Q: How can a binder grip a surface where aromatic and aliphatic side chains lie among charged ones? Covering the first kind is favorable, but burying a charge without a partner is costly. The target is a bacterial CENP-V/GFA domain-containing protein, and the binder is a nanobody, numbered sequentially rather than by an antibody scheme.

Target sequence: MNIHGHCHCGAIRFTALIDPAKVFACHCTDCQMMSGAPFRAVVPVAAGDFELTGTPKVYVKTAQSGNRRAQGFCGDCGTPIYATSAENPAFYGLRLGCIDERAQLAPSKQVWLQSAMPWLHGLGDVPGTAGQ

Starting nanobody: EVQLVESGGGLVRAGGSLRLSCAASLRTDDIFILGMGWFRQDPGKEREFVAAITDTGGRTSYPDSVKGRFTISKDNARNAVYLQMNNLKPEDTAVYYCAVVVFDIADGEEYTYWGQGTQVTVSS

Backbone model:
Amino acid sequence: MNIHGHCHCGAIRFTALIDPAKVFACHCTDCQMMSGAPFRAVVPVAAGDFELTGTPKVYVKTAQSGNRRAQGFCGDCGTPIYATSAENPAFYGLRLGCIDERAQLAPSKQVWLQSAMPWLHGLGDVPGTAGQ
Amino acid sequence: EVQLVESGGGLVRAGGSLRLSCAASLRTDDIFILGMGWFRQDPGKEREFVAAITDTGGRTSYPDSVKGRFTISKDNARNAVYLQMNNLKPEDTAVYYCAVVVFDIADGEEYTYWGQGTQVTVSS
């Protein structure tokens, strides 16, 4: 599946060839904090299937495994774009929110359910409006 | 965990051809294959990249030393990769290793798994 994405201001743009069956949601506390959302929806892609223009700003942290992980985001508008390995990246975890085709990319798997927000299950019962 | 099964090495005369095969077995659904490829190594030297193919897009990559002579292809149904080696030269003599790069979604990490290697010998 061909997909297209960009940060909010448009300074960063990308295209990818992805498998929609491999989209997943991560509920770990790092994902919650790094995304600024109750979970992170991830669209995985091999580095050879991913092309990006513009220059993301990068935050590097050390995972529990000892591996250094790079979080790419737009330095101008703050939009999170991807996570990858800091050295010799073979993989990019794309942020669902900046993908144009995101309505077709529902997660098929969840990980780290032990730290998932307990209120997510009841969110459909919270009063809402259609845009007003 | 991933297991790799390689085959197809051997002895061939210069100008000849060989086809290497490698199949990956996944023991869990929490591992995504990102790509597969081949490396080669002479004793006492670093492993040299030979060919790679991406799992989803089928995009191939080769160094100049083999471009036009070697062709990588994949069979996604079998999680298998093949290396067709044509117009072989004595300098292609090496142990050839299959490699698979995976992403483990449970720990958010990528891993490379290696086959045990198969000998290719090209005689003058």

A: The nanobody approaches this surface with all three of its binding loops, CDR1, CDR2 and CDR3. Every structure and every change in binding here comes from computation, not measurement.

Q: In CDR1, Phe32 rests against the target's Lys22 and Pro44. What does F32Q do?

A: Predicted binding is much weaker, and no reliable pose emerges. A flexible, polar glutamine probably cannot replace the ring's broad nonpolar face.

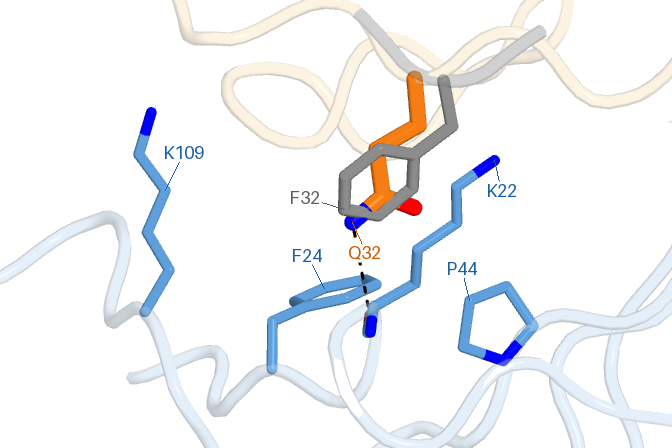
F32Q is shown with the old side chain in gray, the new one in orange, and target Lys22, Phe24, Pro44 and Lys109 in blue. Dashes in these pictures mark polar contacts in a single prediction; only those that persist from model to model count as bonds in the text.

Q: Asp29, in the same loop, only grazes target Lys109. What about D29E?

A: It is predicted to be neutral. Glu29 makes a backbone hydrogen bond with Lys109, but this brings no evident gain, and Asp29 stays.

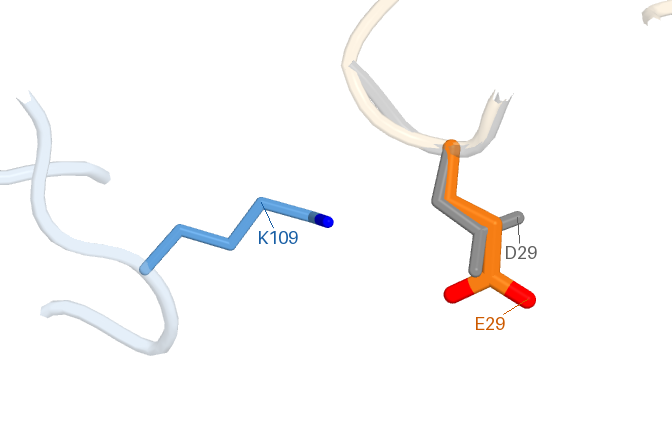
D29E is shown beside target Lys109.

Q: Leu34 of CDR1 lies against target Ala46 and Phe91. How does L34Y fare?

A: The design is far inferior by the score and cannot be placed with confidence. Tyrosine may be too bulky or too rigid for the space that leucine fills.

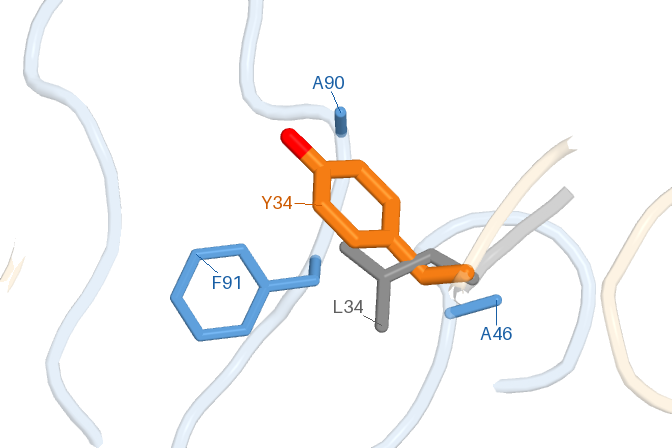
L34Y is shown with target Ala46, Ala90 and Phe91.

Q: And L34D, at that same contact?

A: This substitution is predicted to be strongly deleterious, again with an uncertain pose. A carboxylate would likely shed water here without finding a compensating partner. The starting design remains the current lead.

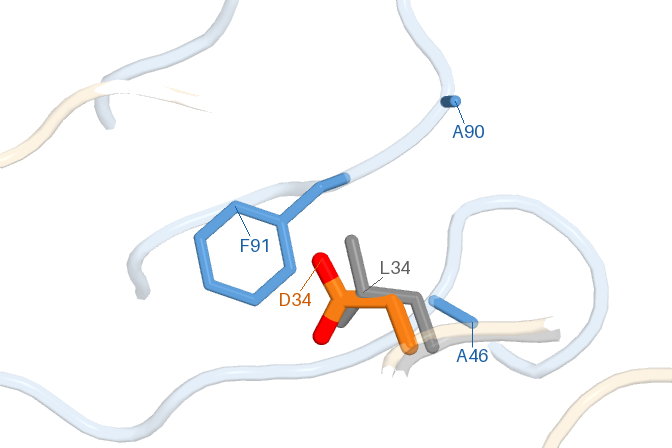
L34D appears alongside target Ala46, Ala90 and Phe91.

Q: Suppose F32W comes with I105P. Phe32 touches target Lys22 and Pro44, while Ile105 of CDR3 touches target Phe24, Lys109 and Val111.

A: Predicted binding is about the same, so neither is kept. Trp32 extends its reach to target Val23, Phe24 and Lys109, while Pro105 loses Val111. A gain may offset a loss, or both substitutions may matter little.

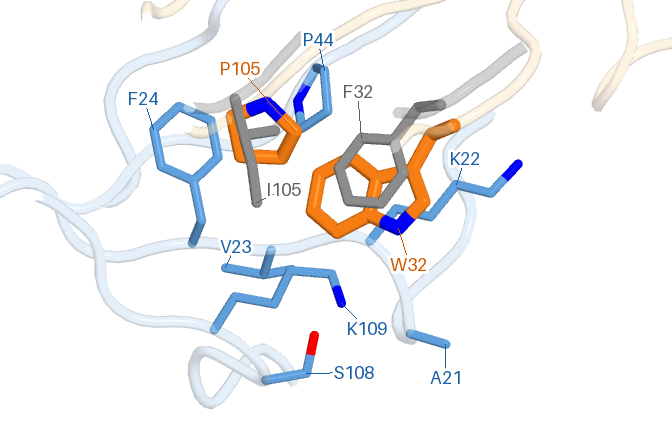
F32W and I105P are shown with target residues including Lys22, Val23, Phe24, Pro44 and Lys109.

Q: Glu110 in CDR3 hydrogen-bonds to the backbone of target Ala90 and leans on Phe91. What follows from E110A?

A: The modelled interaction gets stronger, and this design becomes the current lead. Ala110 still meets Phe91. Elsewhere, binder Phe103 reaches target Pro44 and binder Asp107 gains a backbone hydrogen bond with target Arg69, though binder Glu109 loses its hydrogen bonds to target Ser65 and Asn67. Removing a charge beside an aromatic ring may be worth more than the bonds given up.

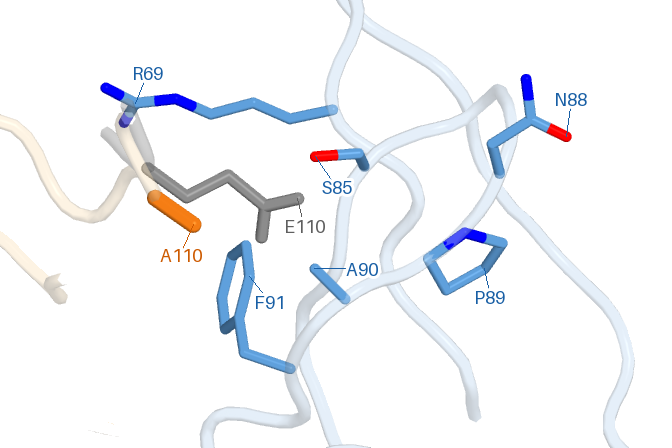
E110A is shown with target residues including Arg69, Ala90 and Phe91.

Q: In CDR2, Thr54 sits against target Ala46, Gly48 and Asp49, hydrogen-bonding to the last. Arg59 now just brushes target Gly48, Asp49 and Glu51. What about T54P with R59P?

A: Together they are predicted to be highly deleterious, leaving no trustworthy pose. Proline lacks threonine's hydroxyl, removes a backbone NH and restricts the chain, so the loop may be distorted. Neither substitution can be blamed alone.

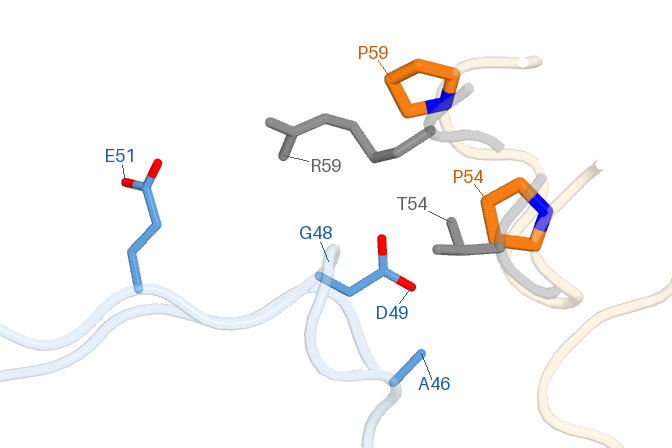
T54P and R59P are shown with target Ala46, Gly48, Asp49 and Glu51.

Q: Tyr111 of CDR3 makes only glancing contact with target Asn67. How does Y111H compare?

A: It is inferior by the score and is dropped. His111 has no stable target contact, and CDR2 contacts change: Gly57 loses its backbone hydrogen bond to target Asp49, and Asp55 sits near the like charge of target Asp19. The contacts do not explain how the effect reaches that loop.

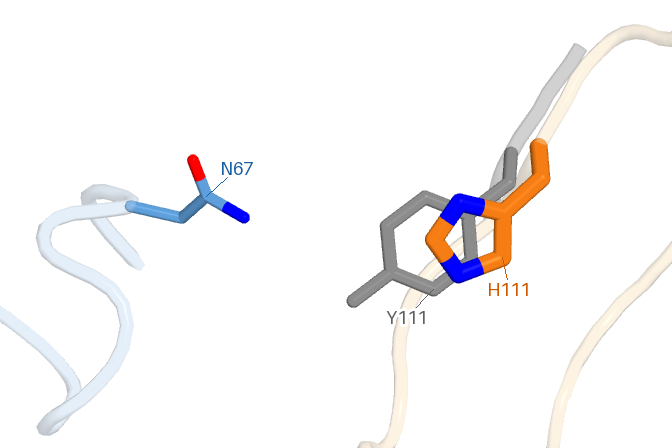
Y111H is shown next to target Asn67.

Q: Glu109 in CDR3 now touches target Asn67, forms a salt bridge with Arg69 and hydrogen-bonds to Ser85. What happens with E109W?

A: Predicted binding is stronger, so Trp109 joins Ala110 in the current lead. The indole spreads over target Asn67, Arg69, Thr84, Ser85 and Phe91, while binder Asp107 takes up a salt bridge with Arg69. The likely benefit is broader packing with the arginine's charge still paired.

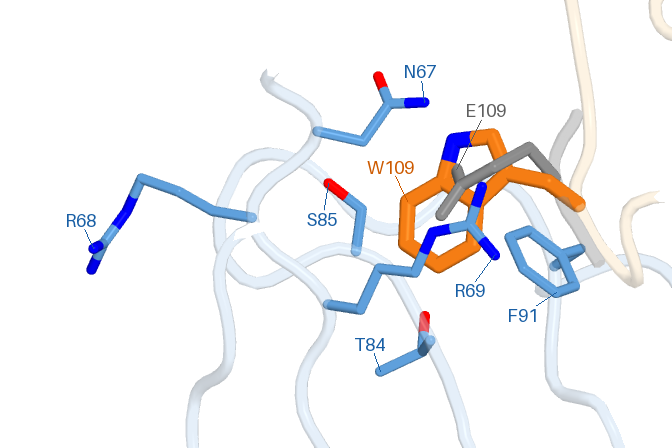
E109W is shown with target Asn67, Arg68, Arg69, Thr84, Ser85 and Phe91.

Q: Back in CDR1, what does F32Y do to the ring lying on target Lys22 and Pro44?

A: The modelled interaction holds steady. Tyr32 keeps both contacts, suggesting that the ring does the work and the hydroxyl is merely tolerated. Phe32 stays.

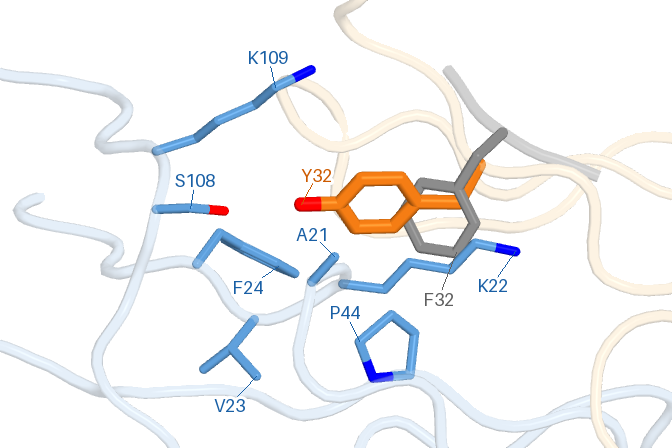
F32Y appears among target residues including Lys22, Phe24 and Pro44.

Q: Ala106 of CDR3 has a backbone hydrogen bond to target Trp112. And A106E?

A: It is predicted to be neutral and is not adopted. The bond persists, as one might expect of a contact that does not use the binder's side chain.

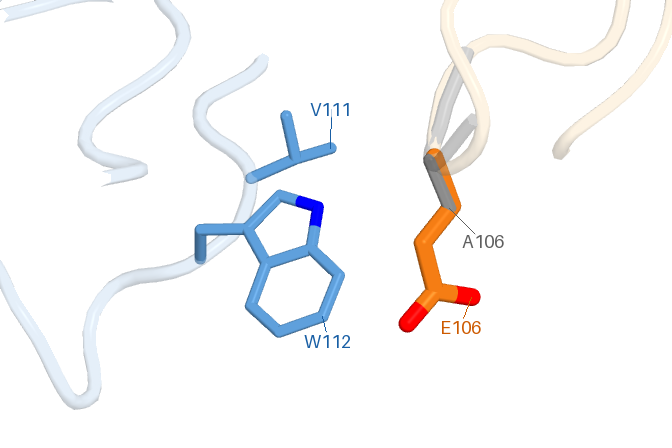
A106E is shown with target Val111 and Trp112.

Q: Phe103 of CDR3 sits among target Phe24, Pro44 and Phe91. What is the effect of F103P?

A: The modelled interaction gets much weaker. The pose shifts, Pro103 touches target Phe24 and Val111, and binder Asp30 loses its salt bridge to target Lys109. Proline probably cannot fill the same hydrophobic space, and it may also bend the loop.

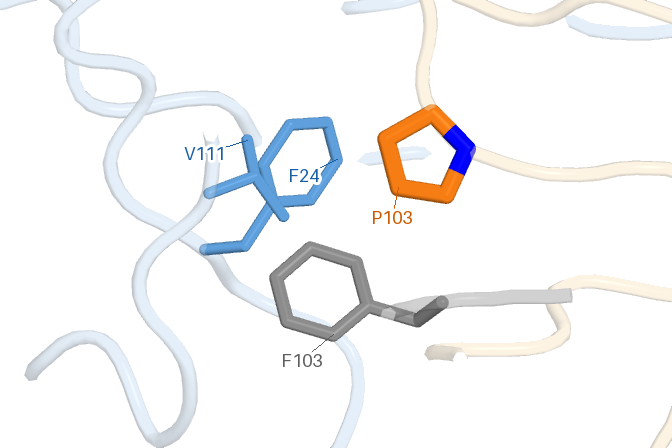
F103P is shown with target Phe24 and Val111, the old binder overlaid on the new pose.

Q: What about F32E with D107W? Binder Phe32 covers target Lys22 and Pro44, and binder Asp107 holds target Arg69 through a salt bridge and a backbone hydrogen bond.

A: That design is far inferior by the score. In a shifted pose, Glu32 forms salt bridges with target Lys22 and Lys109 but leaves Pro44, and binder Asp30 loses its own bridge to Lys109. Trp107 lies against the target's Asp30 and Arg69 without the former polar bonds. The new ion pairs apparently fail to repay the losses, though either substitution could be responsible.

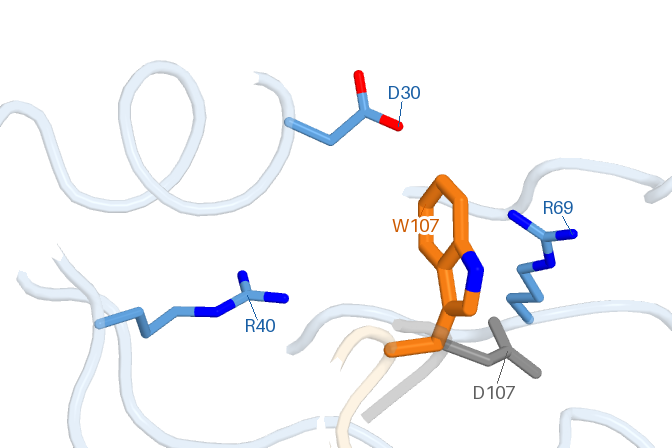
D107W is shown with target Asp30, Arg40 and Arg69, the old binder overlaid on the new pose.

Q: Binder Ile105 contacts target Phe24, Lys109 and Val111. How does I105L do?

A: Predicted binding is essentially unchanged, and Ile105 stays. Leu105 keeps Phe24 and Lys109 but not Val111, so exact branching seems unimportant. The salt bridge from binder Asp30 to Lys109 also disappears, which suggests it is dispensable.

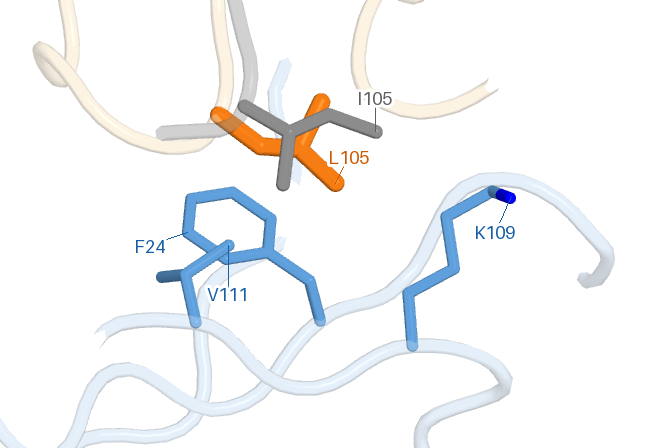
I105L is shown with target Phe24, Lys109 and Val111.

Q: And F103L, where the binder's ring meets target Phe24, Pro44 and Phe91?

A: This is predicted to be neutral, leaving the current lead as it is. Leu103 gives up Phe24 but retains Pro44 and Phe91, both of which proline loses. A sizeable hydrophobic side chain appears sufficient, aromatic or not.

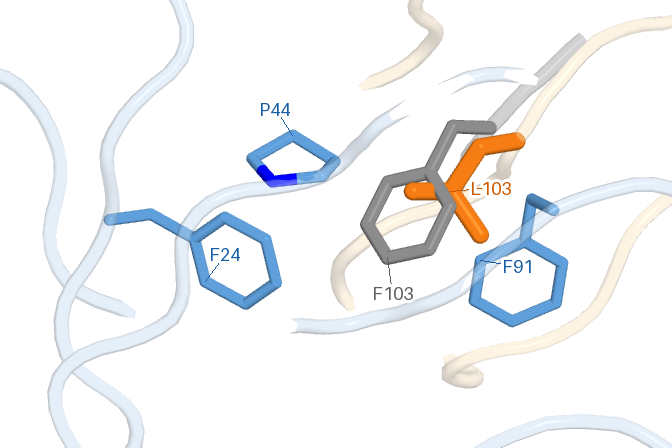
F103L appears with target Phe24, Pro44 and Phe91.

Q: Consider L34I with G108M. Binder Leu34 now touches target Val45, Ala46 and Phe91, while Gly108 of CDR3 scarcely reaches target Phe24, Arg69 and Phe91.

A: The pair is predicted to be beneficial, and both enter the current lead. Met108 settles against target Phe24, Cys26, Val42 and Val111, while Ile34 keeps Ala46 and Phe91. Binder Phe32 also gains target Phe24, although binder Asp55 loses its salt bridge to target Lys22. Methionine covering a nonpolar patch is a plausible cause, but no design separates the two substitutions.

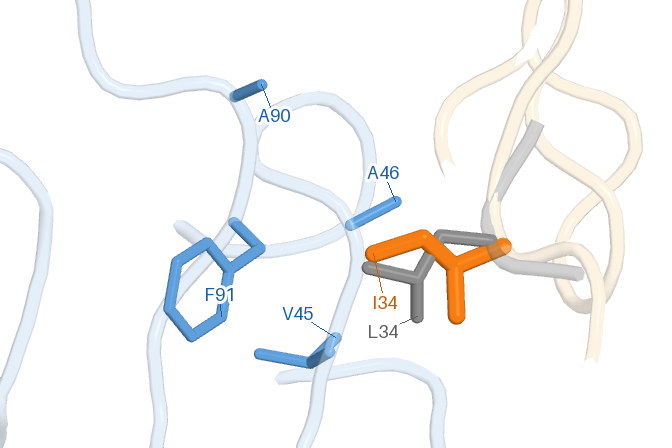
L34I is shown with target Val45, Ala46, Ala90 and Phe91.

Q: Val101 in CDR3 rests on target Ala90. What comes of V101I?

A: The designs are about level by the score, so Val101 stays. Ile101 touches the same alanine, and its extra carbon seems to find nothing more to cover.

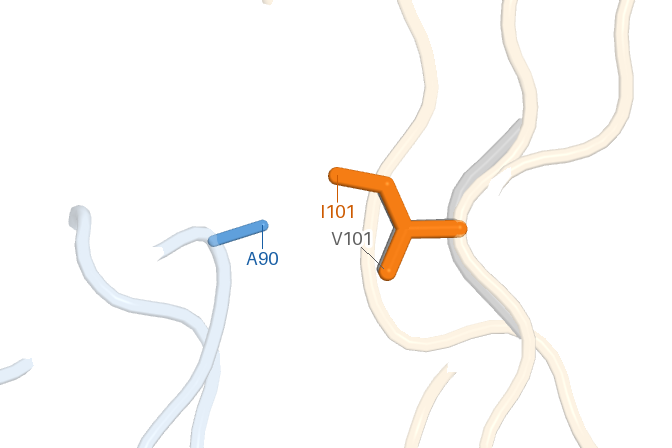
V101I is shown beside target Ala90.

Q: What if F32Y accompanies F103G? Both binder rings now contact target Phe24 and Pro44, with Phe32 also on target Lys22 and Phe103 on target Phe91.

A: Predicted binding is far weaker, with no dependable pose. Since F32Y alone is neutral in an earlier lead, Gly103 is the likelier cause, presumably by emptying a hydrophobic space and loosening the loop.

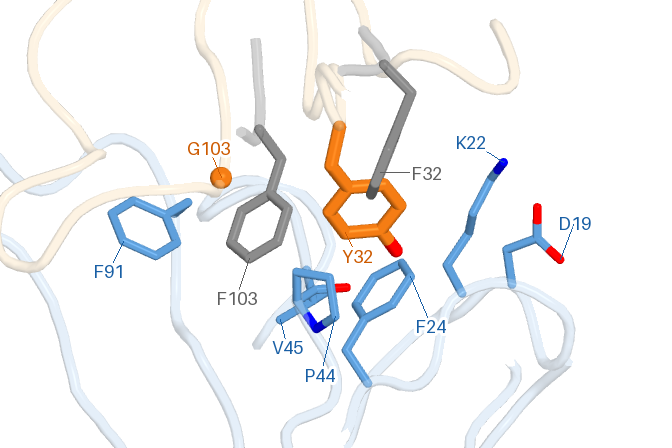
F32Y and F103G are overlaid on the earlier design's pose, with target residues including Lys22, Phe24, Pro44 and Phe91.

Q: Which design is best overall?

A: The one carrying L34I, G108M, E109W and E110A. It is far superior to the start by the score, and its interface is predicted with confidence.

Final nanobody: EVQLVESGGGLVRAGGSLRLSCAASLRTDDIFIIGMGWFRQDPGKEREFVAAITDTGGRTSYPDSVKGRFTISKDNARNAVYLQMNNLKPEDTAVYYCAVVVFDIADMWAYTYWGQGTQVTVSS

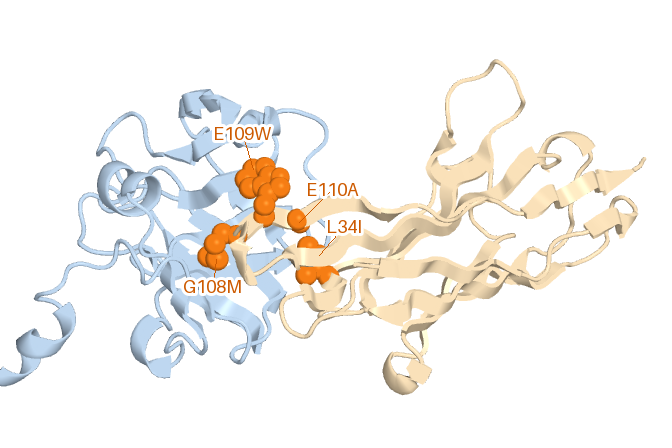
The whole final complex is shown with the target in pale blue, the binder in pale orange, and side chains that differ from the start as orange spheres.

Q: So what does this target want from a binder?

A: The predictions favor nonpolar cover over target Phe24, Pro44 and Phe91. On the binder, that means an aromatic ring at 32, leucine or isoleucine at 34, and a substantial hydrophobe such as phenylalanine or leucine at 103. They also favor tryptophan at 109, alanine at 110 and, at least alongside Ile34, methionine at 108.

Around this core, the modelled interface keeps polar partners: binder Asp107 with target Arg69, binder Thr54 and Gly57 with target Asp49, and binder Tyr111 with target Asn67. The substitutions at binder positions 29, 101, 105 and 106 make little predicted difference.

The predictions argue against glutamine at 32, tyrosine or aspartate at 34, proline or probably glycine at 103, and histidine at 111. They also disfavor the paired prolines in CDR2 and the combination of Glu32 with Trp107, whose new salt bridges come with much weaker predicted binding.